Researcher: The starting design is a 67-residue minibinder against a ribonuclease A-domain protein from Oryzias. How does it sit?

Starting design: NRIQRLEQREQLAYQRLDRLLQLAKQDPGRYAYYRRQMDQTWDRLERTERERERAEREQRQQQQGQQ

Target: MKTLSACFLLVLLSAVGHTEAQFQKQVVSAMEPGQCREKMAEIHEDCFHSDTFIVTDEAKINALCQGVDGDMKTFSKDVFKIVDCTRKTEKPCVYEGVVHTKSKLKLKCQKNLPVKFLGAARN

Folding the sequences together gives this model.
């Protein structure tokens, strides 16, 4: 068990609802739009209305906030694949997934780490 | 056209943000100054994006309303 990692995650989750640990849950190594129900259930409860998943690895997303100190917005110069999941119905819980393969990202950084997805920029 | 002009303003804002970030990294003693400039530029960028999105929505509505 990684005791220090668990304590760090608990402090981040308890201090701010939008933490690095919470943000990383919407970063996935692979995803197709038909997987919205599964992916939304992994990070949200009760058929949450919408979210965006960023299809990349952790090192690449973390690099976007490298050298960014304090609470600051930034954007990616590279493009990323994202999947927008939007709830179509709540009962039954059904999602529509839309893939954008060349999206620039807008992020909020804290302490050199990404903590919030602010939306996609248009190419 | 109006959408193209708004897109150009957005691109210039992104270029300015990139330059300001590089300056903040190179000259941390003036970080607060660069940060204020970046915040102002983000505000302008976000307003421009909302304006462009509105213009695009209006264009789609006009196309759907064509008979």
């Amino acid at each position: 068990m990684k005791t220090l990692s668990a304590c760090f995650l608990l402090v981040l989750l308890s201090a701010v609802g939008h933490t690095e640990a919470q943000f990383q849950k919407q970063v996935v190594s692979a995803m197709e739009p038909g997987q919205c129900r599964e992916k939304m259930a992994e990070i949200h409860e009760d058929c949450f209305h919408s979210d965006t998943f960023i299809v990349t690895d952790e090192a690449k997303i973390n690099a976007l906030c490298q050298g960014v100190d304090g609470d600051m917005k930034t954007f990616s110069k590279d493009v990323f694949k994202i999947v927008d999941c939007t709830r179509k119905t709540e009962k039954p819980c059904v999602y529509e997934g839309v893939v954008h393969t060349k999206s620039k990202l807008k992020l909020k950084c804290q302490k050199n780490l990404p903590v919030k997805f602010l939306g996609a920029a248009r190419n | 056209n109006r959408i193209q002009r708004l897109e150009q303003r957005e691109q210039l804002a992104y270029q300015r943000l990139d330059r300001l970030l590089q300056l903040a990294k190179q000259d941390p003693g003036r970080y607060a100054y660069y940060r204020r400039q970046m915040d102002q530029t983000w505000d302008r960028l976000e307003r421009t994006e909302r304006e462009r999105e509105r213009a695009e929505r209006e264009q789609r509505q006009q196309q759907q309303g064509q008979q």

Modeller: Every structure and outcome here is a computed prediction, not an assay result. Two binder helices lie across the target's strands and loops. On helix 1, Y14 and L17 rest against target F75, and D18 pairs with target K77. On helix 2, R35 and M38 touch target M72, while W42 covers target K73, T74, F75 and K106. Binder E46, E49 and E56 form salt bridges with target K73, K106 and R122, respectively.

Researcher: What does the binder mutation E49I do?

Modeller: It ranks far lower. Isoleucine cannot make the glutamate's salt bridge with target K106, which suggests that this charge pair matters. No reliable bound arrangement emerges, so the start remains our baseline.

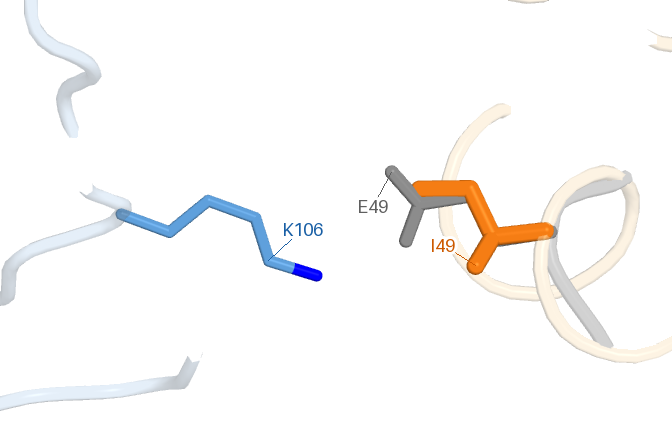
E49I overlaid on the baseline pose near target K106, with the old side chain gray, the new one orange and target residues blue. Only one of the repeated predictions is pictured each time, with dashes for its possible hydrogen bonds; the text goes by what most predictions agree on, which may be fewer bonds.

Researcher: And W42Y, on the same helix?

Modeller: It is predicted to impair binding severely. Tryptophan spans the middle of the site and hydrogen-bonds to the backbone of target K73. Tyrosine's smaller ring may cover too little, though this design's placement is too uncertain to tell.

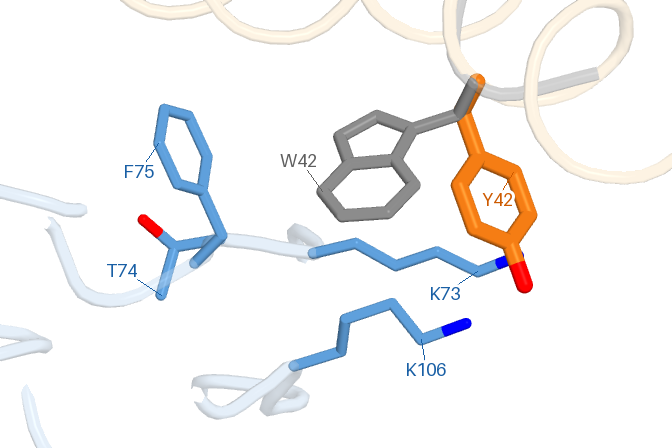
W42Y overlaid on the baseline pose, with target K73, T74, F75 and K106.

Researcher: How does M38V/E46G fare?

Modeller: Far lower, with no dependable pose. Valine shortens the side chain that meets target M72, while glycine removes the charge that pairs with target K73 and may loosen helix 2. Either mutation could be responsible.

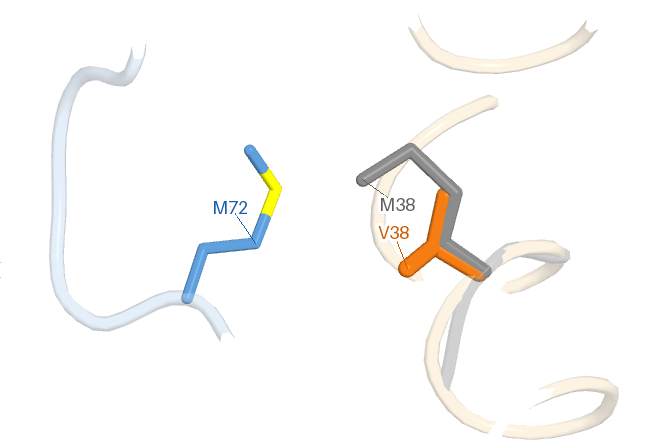
M38V overlaid on the baseline pose beside target M72.

Researcher: What about M38Y?

Modeller: This design ranks far higher and becomes the baseline. Tyrosine keeps methionine's contact with target M72 and adds a hydrogen bond to the backbone of target K73. That combination apparently outweighs the loss of binder Y31's bond to the backbone of target D69.

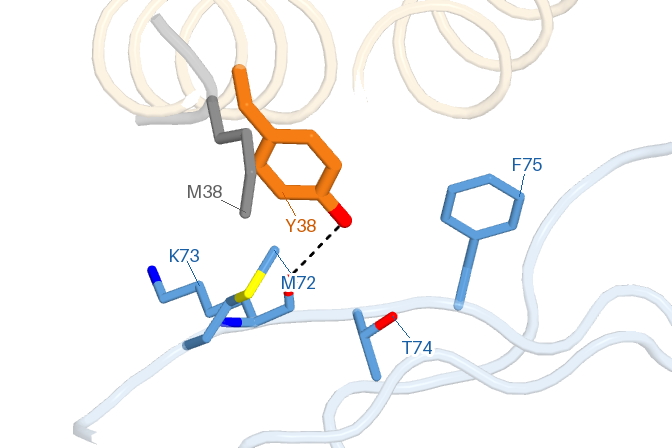
M38Y with target M72, K73, T74 and F75.

Researcher: What happens with L21Q/R35K, one mutation on each helix?

Modeller: The pair ranks lower. Glutamine lies against target M72, which leucine only grazes. Lysine also touches that methionine but lacks arginine's hydrogen bond to the backbone of target D71. The missing bond is a plausible cause, although the two effects aren't separated.

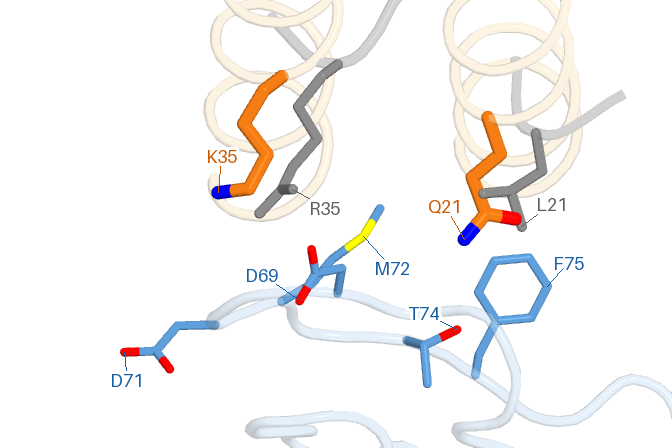
L21Q/R35K with target D69, D71, M72, T74 and F75.

Researcher: And R35N alone?

Modeller: Predicted binding is greatly impaired. The shorter asparagine loses the bond to target D71 and hardly reaches target M72, so arginine's length and hydrogen-bonding tip probably both count. Binder L21 gains contact with that methionine, but binder Y14 leaves target A121, and binder E46 loses its salt bridge.

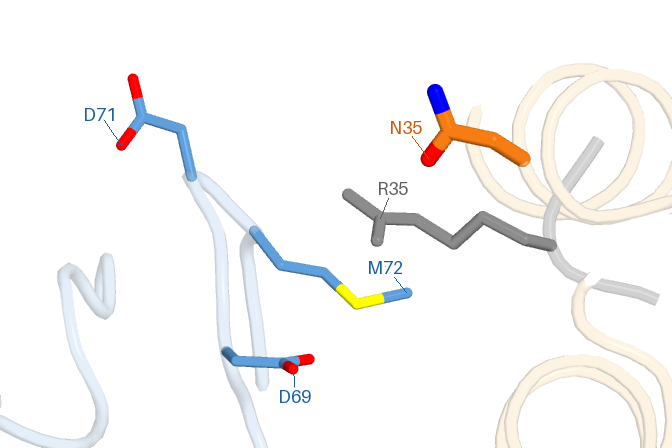
R35N with target D69, D71 and M72.

Researcher: What does L17A do on helix 1?

Modeller: It ranks lower. Alanine still touches target F75, but presumably buries less of the ring than leucine does. Gains elsewhere, including hydrogen bonds from binder Y31 and W42 to the target backbone, don't compensate.

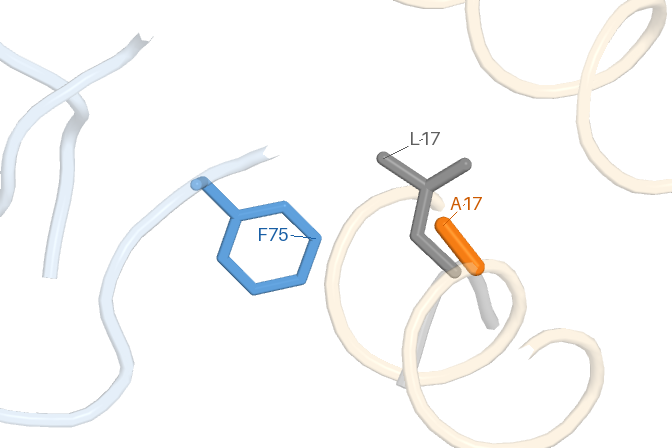
L17A beside target F75.

Researcher: How about Y14F/R35F?

Modeller: That ranks far lower, and the binder cannot be placed with confidence. Position 14, previously against target F75 and A121, loses its hydroxyl, and the side chain at 35 can no longer bond to target D71. The latter fits the other R35 replacements, but Y14F may contribute.

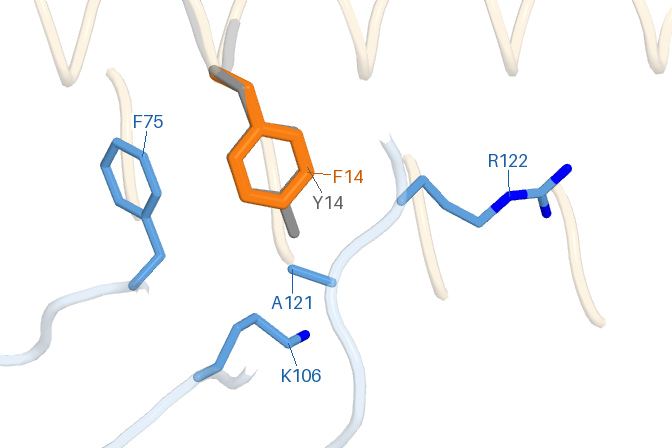
Y14F overlaid on the baseline pose, with target F75, K106, A121 and R122.

Researcher: And D18E, on helix 1?

Modeller: The ranking is essentially unchanged, so D18 stays. The longer glutamate lies against target F75 and K77 in place of aspartate's salt bridge to that lysine, apparently an even trade.

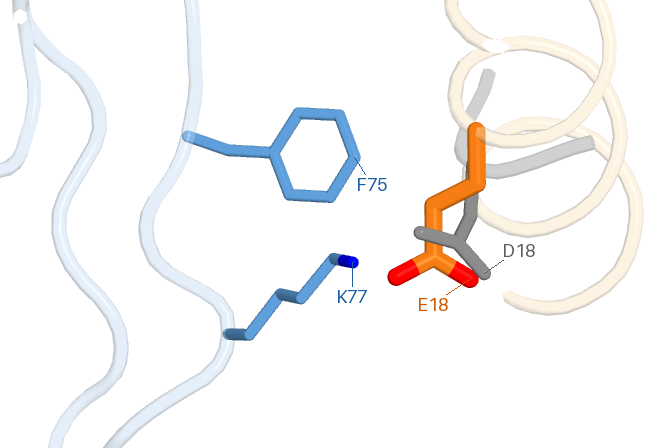
D18E with target F75 and K77.

Researcher: What about Y14L, a turn away?

Modeller: It is predicted to impair binding. Leucine still meets target F75 and A121, and binder Q11 gains a hydrogen bond to the backbone of target R122. The contacts don't explain the drop, though a broad aromatic ring may fit this patch better.

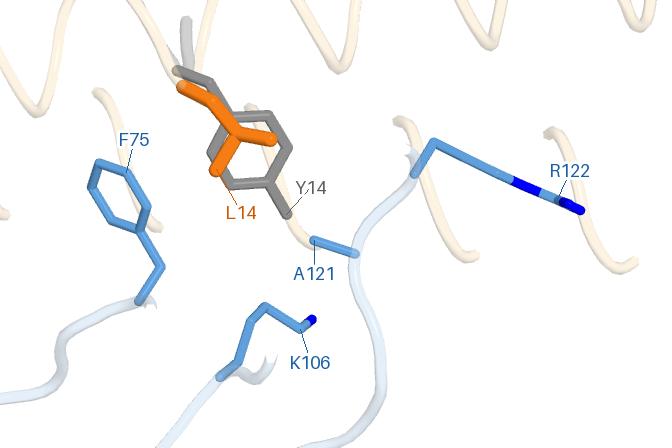
Y14L with target F75, K106, A121 and R122.

Researcher: How does Y38I/R52Q on helix 2 compare?

Modeller: It ranks lower. Glutamine replaces a positive charge near target R122 with a hydrogen bond, which looks helpful. But isoleucine, while still touching target M72, loses the bond to the backbone of target K73. Binder L21 gains packing, whereas binder R35 loses its hydrogen bond and binder E7 and E46 their salt bridges. The polar losses probably dominate, though neither mutation is isolated.

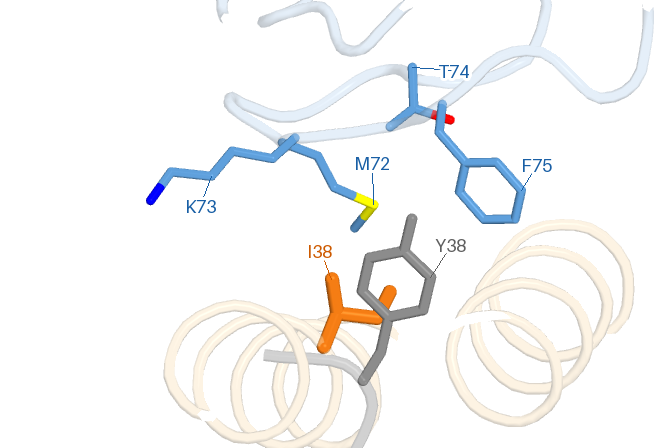
Y38I with target M72, K73, T74 and F75.

Researcher: What does E53D do, also on helix 2?

Modeller: It is predicted to improve binding and joins M38Y in the baseline. Glutamate has no steady partner here, whereas aspartate forms a salt bridge with target R122. The shorter side chain seems to position the same charge better. Binder Y14 also gains contact with target N123.

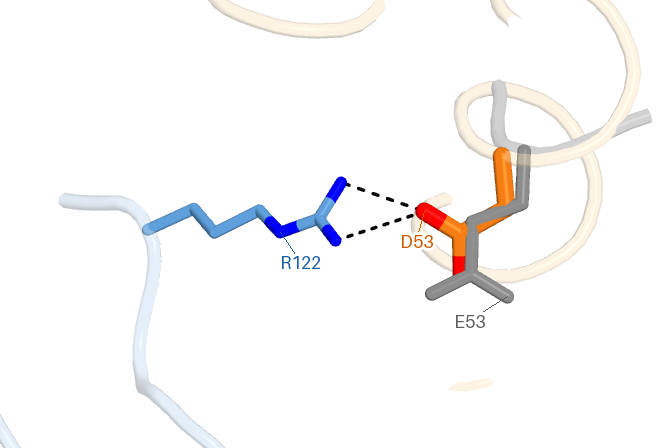
E53D beside target R122.

Researcher: And Y38F?

Modeller: That design ranks far lower. Phenylalanine rests against target M72 and K73, but without the hydroxyl it cannot make the backbone hydrogen bond. Binder Y14 also loses target N123, and binder E46 its salt bridge. Since the ring is retained, this points to the hydroxyl as tyrosine's main advantage.

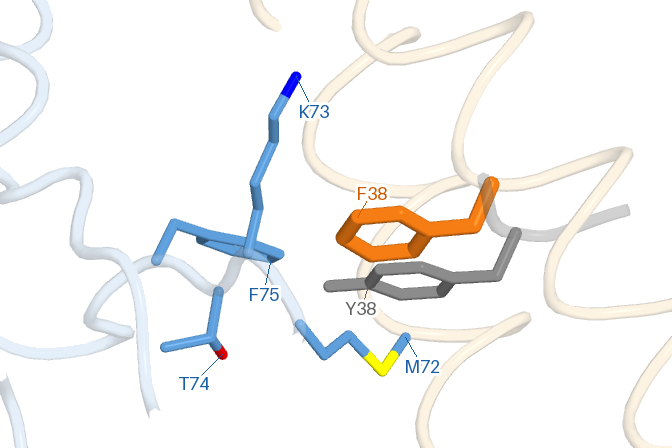
Y38F with target M72, K73, T74 and F75.

Researcher: What happens with E7A/A24M on helix 1?

Modeller: It ranks higher, and both mutations enter the baseline. Position 7 has no persistent target contact before or after, and the new methionine only brushes target M72, which alanine doesn't reach. Binder E10 gains a salt bridge with target R122. The benefit may be indirect, and neither mutation can take sole credit.

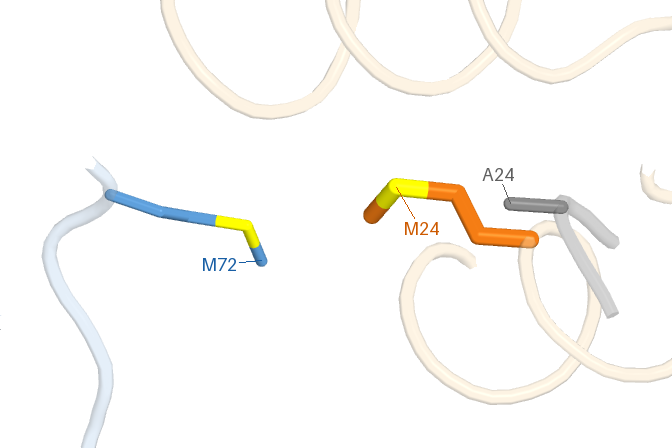
A24M beside target M72.

Researcher: How about W42D?

Modeller: Predicted binding falls sharply, and no trustworthy pose remains. A small, charged aspartate is probably unable to replace the broad ring lying across target K73, T74, F75 and K106, even with lysines nearby.

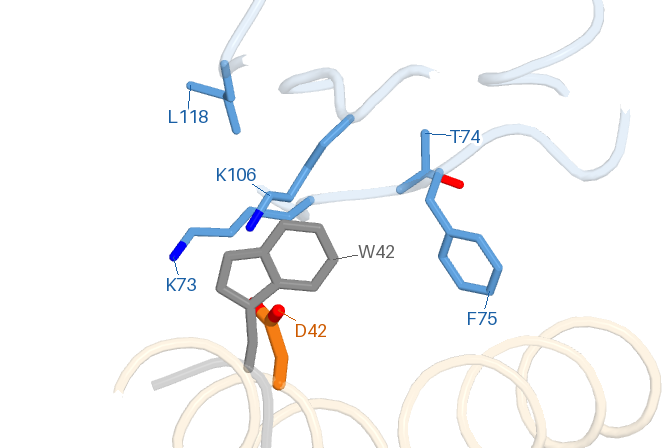
W42D with target K73, T74, F75, K106 and L118.

Researcher: And R2Q, at the start of helix 1?

Modeller: It ranks about level with the baseline and isn't kept. Neither side chain has a lasting contact with the target, which fits the lack of effect.

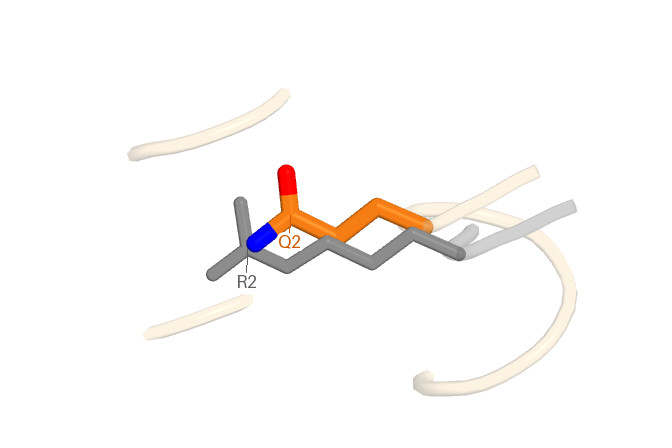
R2Q, with no target residue close enough to draw.

Researcher: What does W42Y do on the present baseline?

Modeller: It ranks lower, though less drastically than on the starting design. Tyrosine touches target K73, T74 and K106 and bonds to the backbone of T74, but loses target F75. Binder E49 gains packing against target K106, while binder E10 and Y14 lose target R122 and N123, respectively. The accumulated mutations may hold the binder in place, yet tryptophan's wider reach still seems preferable.

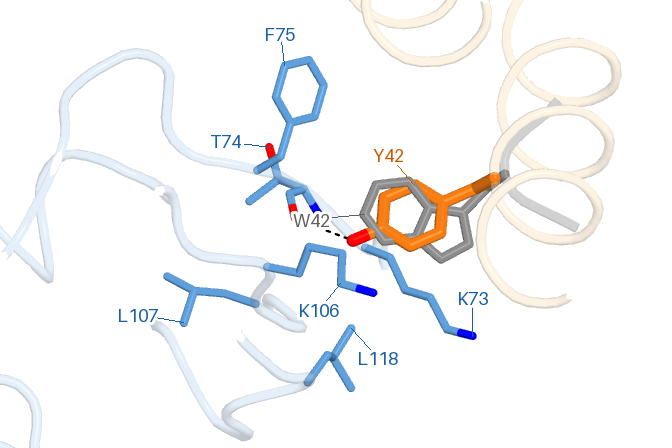
W42Y with target K73, T74, F75, K106, L107 and L118.

Researcher: And D18W?

Modeller: Predicted binding hardly changes, so the baseline stands. Like glutamate, tryptophan exchanges the salt bridge for packing against target F75 and K77, suggesting that this position accepts either interaction.

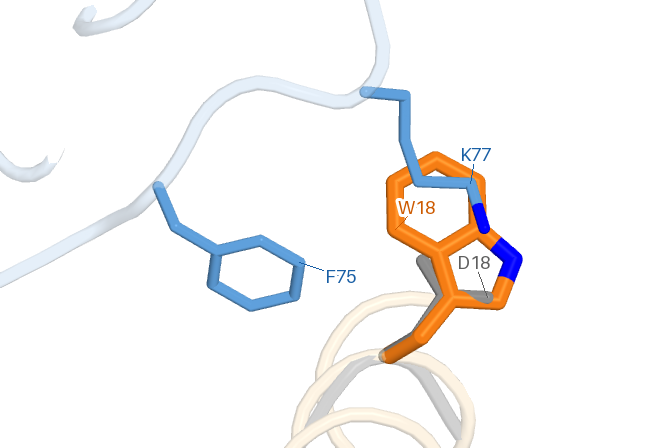
D18W with target F75 and K77.

Researcher: Which design ranks highest overall?

Modeller: E7A/A24M/M38Y/E53D, which ranks far higher than the start and has a confidently predicted interface.

Its sequence: NRIQRLAQREQLAYQRLDRLLQLMKQDPGRYAYYRRQYDQTWDRLERTERERDRAEREQRQQQQGQQ

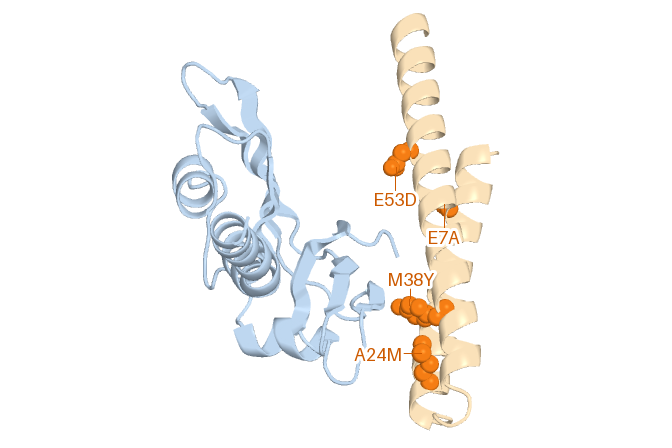
The whole final complex, with the target pale blue, the binder pale orange and side chains that differ from the start as orange spheres.

Researcher: What does this target want from a binder?

Modeller: The predictions favor large side chains that cover the strand from target D71 to F75 and bond to its backbone. On binder helix 2, that means arginine at 35 reaching target D71, tyrosine at 38 with its hydroxyl on target K73, and tryptophan at 42 spanning the centre. On helix 1, they favor Y14 and L17 against target F75, while position 18 is more permissive.

Around that core, they favor acidic residues facing the target's positive charges, particularly binder E49 at target K106 and binder D53 at target R122, with binder E10, E46 and E56 making further salt bridges. Binder A7 and M24 are supported only as a pair. The changes to avoid are shrinking binder positions 14, 17, 35 or 42, removing the hydroxyl at 38, and swapping the acid at 49 for a hydrophobic side chain.